A tyrosine on a strand of the yippee-like protein from Nosematidae offers a nanobody both an aromatic ring and a backbone to hydrogen-bond with. Beside it lie an aspartate and a pair of leucines. The structures and binding effects that follow are inferred by computation, not observed in experiments.

Target: MTQQILRNPFVVQCKACNFIICDSFSLLDYKNNLLIFSSVASTVTIDSNKHTDSDTVYSIIRCKCSNMVGRKYFTTNVDMNGYSGMYFINKECVYSYMLGGNSGCKNVTLHDVAEDVEKLQKLCLYLYKKINNGK

Starting nanobody: QVQLQESGGGLVQAGGSLRLSCAASGSLSDTNILGWYRQAPGKQRELLASINNHDRTNYADSVKDRFTISRDNAKNTVYLQINSLKPEDTAVYYCNSRTFLPEFRILVYWGQGTQVTVSS

Numbering is sequential along each chain, not by antibody convention. Every swap is in the binder, and each variant is compared with the incumbent, the best design so far.

The first variant combines N53R in CDR2 with I106L in CDR3. N53 has no steady partner, while I106 rests on the target's tyrosine, Y30. The modelled interface improves, and both swaps are kept. L106 retains Y30 and R53 only grazes target R7 and N8, but binder D30 gains a salt bridge to R7 and binder N32 a hydrogen bond to the backbone of target L6. The benefit may therefore be indirect.

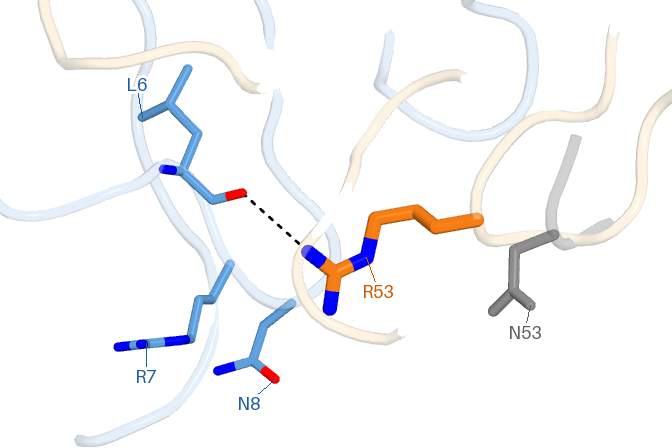
N53R beside target L6, R7 and N8, with the old side chain gray, the new one orange and target residues blue. Here and below, any dashes link polar atoms that lie close in one sampled model; the text counts only contacts that most of the models share.

N32M replaces the CDR1 asparagine bonded to target L6, while L106I restores isoleucine against target Y30. This is a far poorer predicted binder, with no reliable placement. Methionine cannot reproduce the amide's hydrogen bonding, though either swap could be responsible.

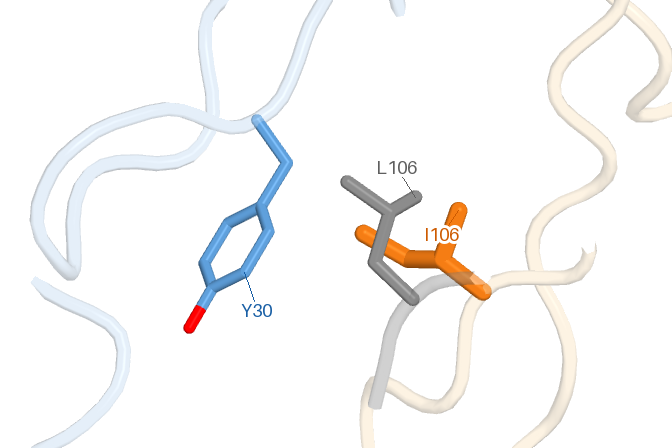
L106I beside target Y30.

T31I alters a CDR1 residue without a steady contact, and L101Y a CDR3 residue lying against target Q3 and I5. The pair is expected to help and joins the incumbent. I31 merely brushes target N8, whereas Y101 spans Q3, Q4 and I5. The broader ring plausibly covers this N-terminal stretch better, but its contribution is not isolated.

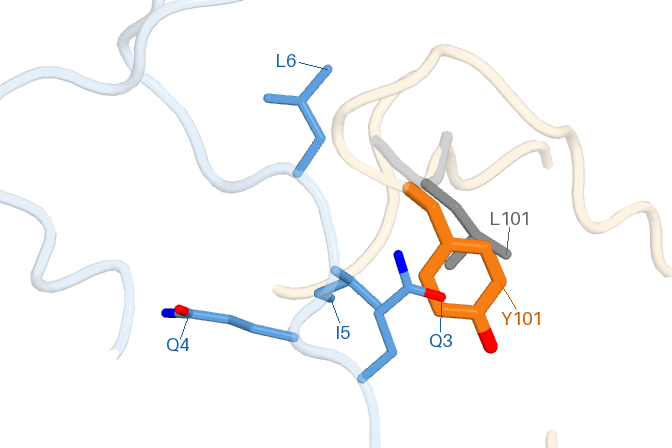
L101Y with target Q3, Q4, I5 and L6.

In CDR3, R105L replaces an arginine that hydrogen-bonds to target Q3. The modelled interface deteriorates, so R105 stays. Leucine finds no lasting partner, and the loop loses hydrogen bonds to target K91 and S96. A long polar side chain seems better suited to reaching the glutamine.

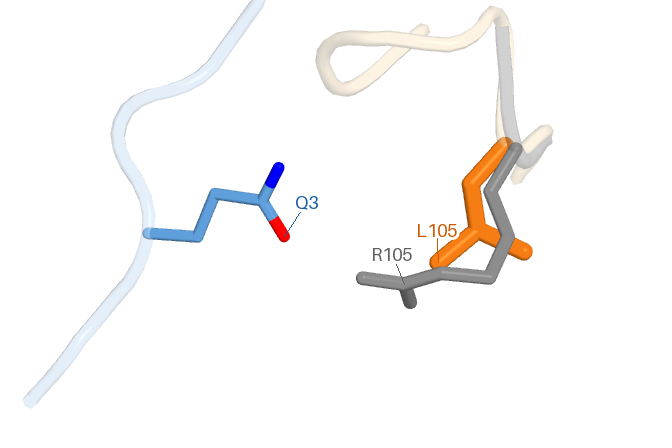
R105L near target Q3.

I33F and F104Y enlarge two hydrophobic residues. I33 in CDR1 touches target L27, L28 and D29, while F104 in CDR3 nestles among target L6, F10, L35, K91 and V94 through S96. Predicted binding is much poorer, no convincing pose emerges, and both swaps are dropped. Crowding at either position is a possible cause.

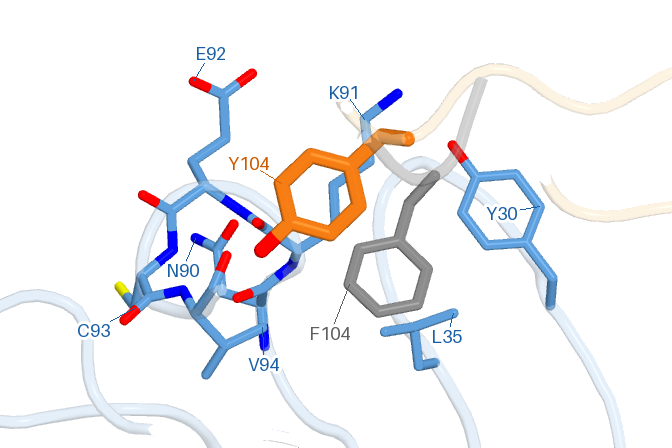
F104Y laid onto the earlier pose, among target Y30, L35 and N90 through V94.

R98K exchanges the CDR3 arginine salt-bridged to target D29 for another cation. The result is a better predicted binder and the new incumbent. K98 preserves the bridge, while binder R53 engages target R7 and binder F100 regains target L27. Lysine's smaller head may let the loops settle while supplying the same charge.

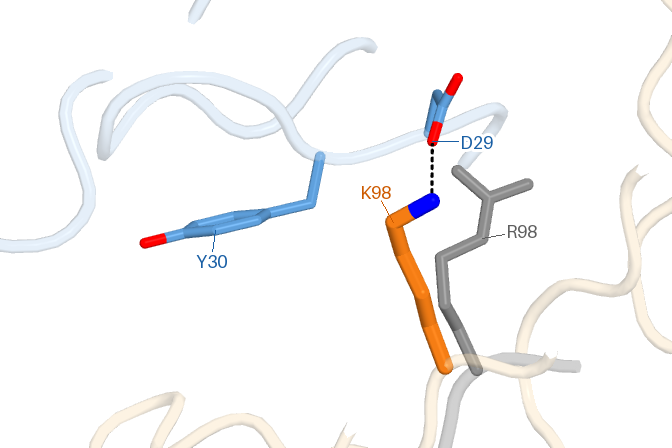
R98K with target D29 and Y30.

L106Q puts an amide where leucine leans on target Y30. This is expected to hurt badly, and L106 remains. Q106 still touches Y30 and even bonds to its backbone, but binder R53, Y101 and F104 each give up a contact with the target's N-terminal segment. The new hydrogen bond apparently cannot repay those losses and the cost of taking an amide out of water.

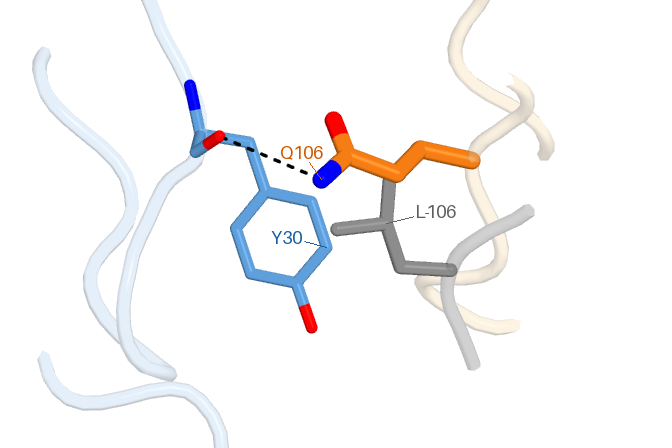
L106Q beside target Y30.

D30S removes the CDR1 aspartate that touches target I5 and pairs with R7. Alongside it, N52L removes the CDR2 amide bonded to the backbone of target F25 and L27. The variant is a much poorer predicted binder and is discarded. It has no dependable pose, perhaps because it gives up polar anchors in both loops.

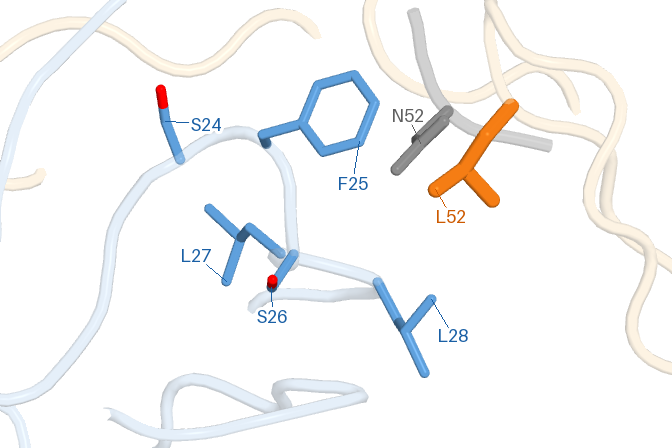
N52L with target S24 through L28.

N52L is next paired with L106Q, changing the partners of the target's F25 and L27 backbone and of Y30. Predicted binding deteriorates sharply, leaving the incumbent in place. The nanobody cannot be positioned with confidence, and since L106Q is unfavorable alone, the pair says little about N52.

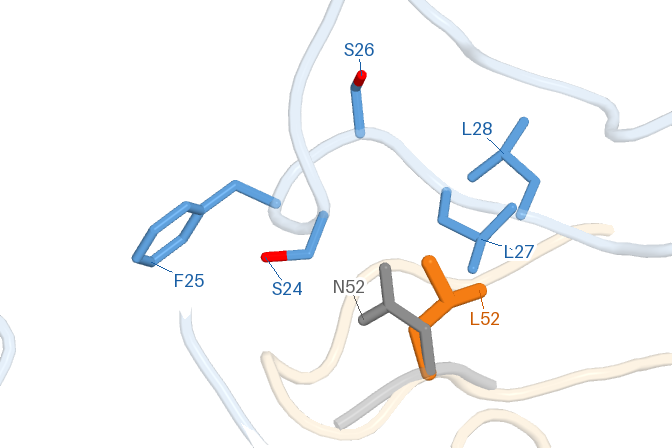
N52L laid onto the earlier pose, near target S24 through L28.

H54R changes a CDR2 histidine resting on target F25, and K98W the lysine paired with target D29. Together they are expected to hurt greatly, and neither is kept. No clear pose results. Tryptophan cannot form the salt bridge and adds bulk, although R54 may share the blame.

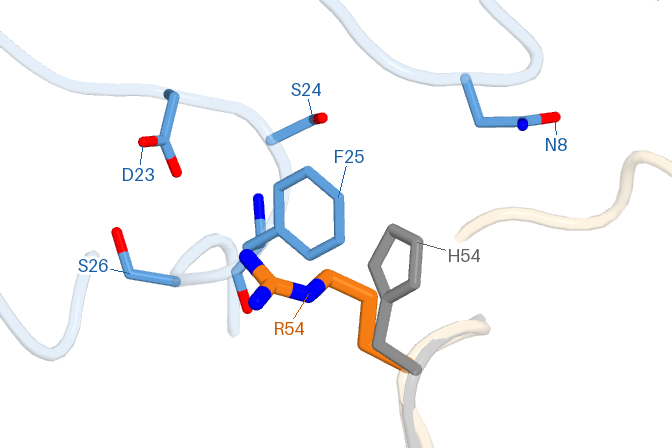
H54R laid onto the earlier pose, near target N8 and D23 through S26.

N32K and F100L both alter partners of the target's L6 backbone; F100, in CDR3, also lies against target L6, L27, Y30 and L35. The modelled interface deteriorates markedly, and the incumbent stands. K32 bonds to the backbone of target L6, R7 and N8, and L100 touches F10 and Y30, but binder R53 and F104 lose packing. Placing a charge against hydrophobic target L6 and F10 may cost more than the added bonds return.

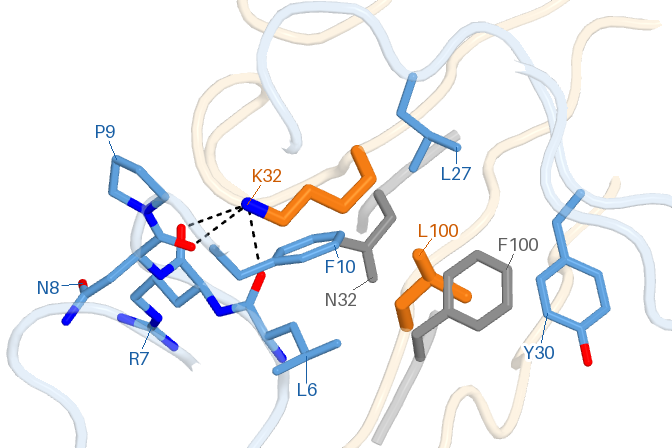
F100L and N32K with target L6 through F10, L27 and Y30.

N52L now comes alone, replacing the amide that holds the backbone of target F25 and L27. It gives a far poorer predicted binder, without a trustworthy pose, so N52 stays. Leucine is similar in size but has no side-chain donor or acceptor, which points to those hydrogen bonds as an anchor.

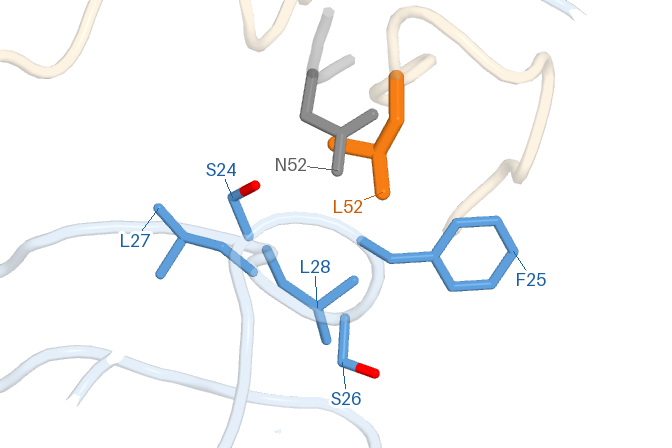
N52L beside target S24 through L28.

F100L, at the ring touching target L6, L27, Y30 and L35, is paired with P102A, at a CDR3 proline that skims target Q4, L6 and S96. The modelled interface improves, and both swaps carry forward. L100 keeps the L6 backbone bond and the Y30 contact, A102 pairs backbone to backbone with Q4, and binder K98 and F104 gain hydrogen bonds to Y30. Alanine has the backbone NH that proline lacks, a plausible advantage. The result also casts suspicion on N32K in the earlier pairing.

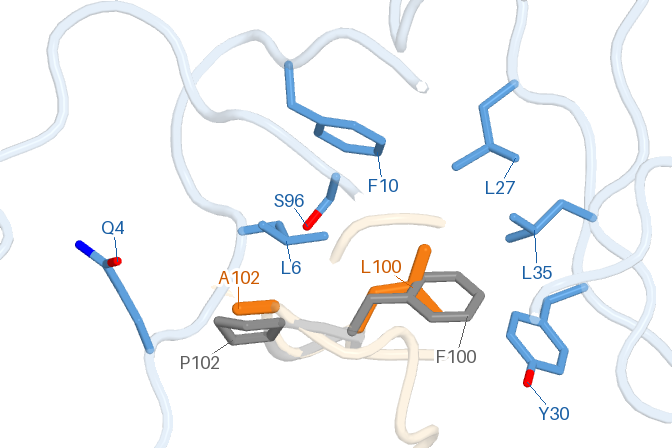
F100L and P102A with target Q4, L6, F10, L27, Y30, L35 and S96.

L106F substitutes a ring for the leucine on target Y30. The swap is expected to hurt and is set aside. The pose shifts: F106 meets target L27 and D29, binder I33 loses both, and binder N32 releases target L6. The ring appears to displace a neighbor instead of adding to its grip.

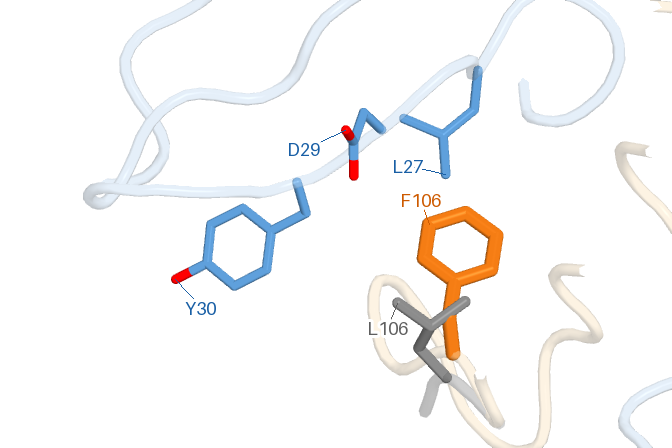
L106F with target L27, D29 and Y30, the old binder laid onto the new pose.

L100F restores phenylalanine beside target L6 and Y30, while Y101F removes the hydroxyl from the ring over target Q3 through I5. A poorer predicted binder results, and the incumbent holds. F101 keeps the same partners and F100 packs more widely, but binder K98 and F104 lose their hydrogen bonds to Y30. Bulk at position 100 may obstruct them, though the missing hydroxyl could also matter.

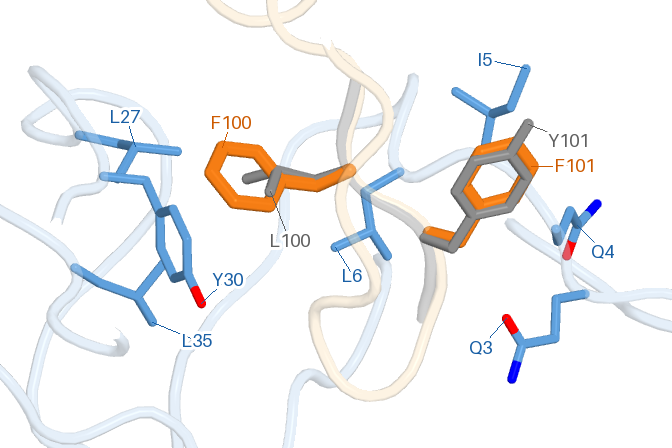
L100F and Y101F with target Q3 through L6, L27, Y30 and L35.

The best design overall carries T31I, N53R, R98K, F100L, L101Y, P102A and I106L. It is a far better predicted binder than the start, with a confidently modelled interface.

Final nanobody: QVQLQESGGGLVQAGGSLRLSCAASGSLSDINILGWYRQAPGKQRELLASINRHDRTNYADSVKDRFTISRDNAKNTVYLQINSLKPEDTAVYYCNSKTLYAEFRLLVYWGQGTQVTVSS

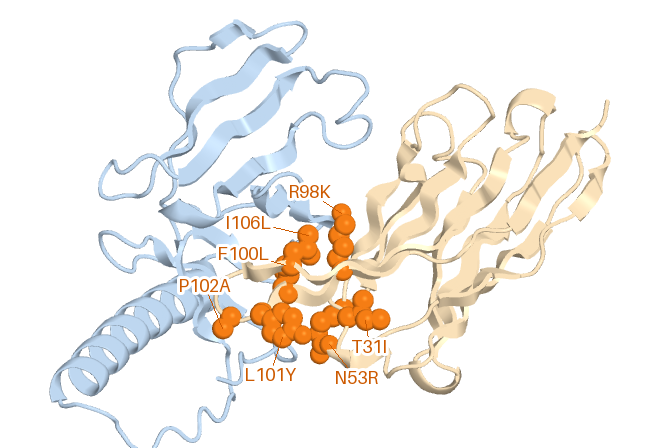
The final complex, with the target pale blue, the binder pale orange and side chains that differ from the start as orange spheres.

The predictions favor a binder that satisfies this target's exposed backbone: asparagine at 52 for target F25 and L27, asparagine at 32 for L6, and a CDR3 main chain that pairs with Q4 and L6, as it does with leucine at 100 and alanine at 102. Charges are matched by binder K98 against target D29 and binder D30 against target R7, while binder R53, Y101 and R105 line the N-terminal segment.

They also favor closely sized hydrophobic side chains: binder I33 on the leucine pair, F104 among target L6, L35 and V94, and leucine rather than glutamine or phenylalanine at 106 against Y30. They disfavor leucine at 52 or 105 and, less certainly because the swaps come in pairs, added bulk at 33, 98 or 104. An extra hydrogen bond or a larger ring is not expected to help when it unsettles the contacts around it.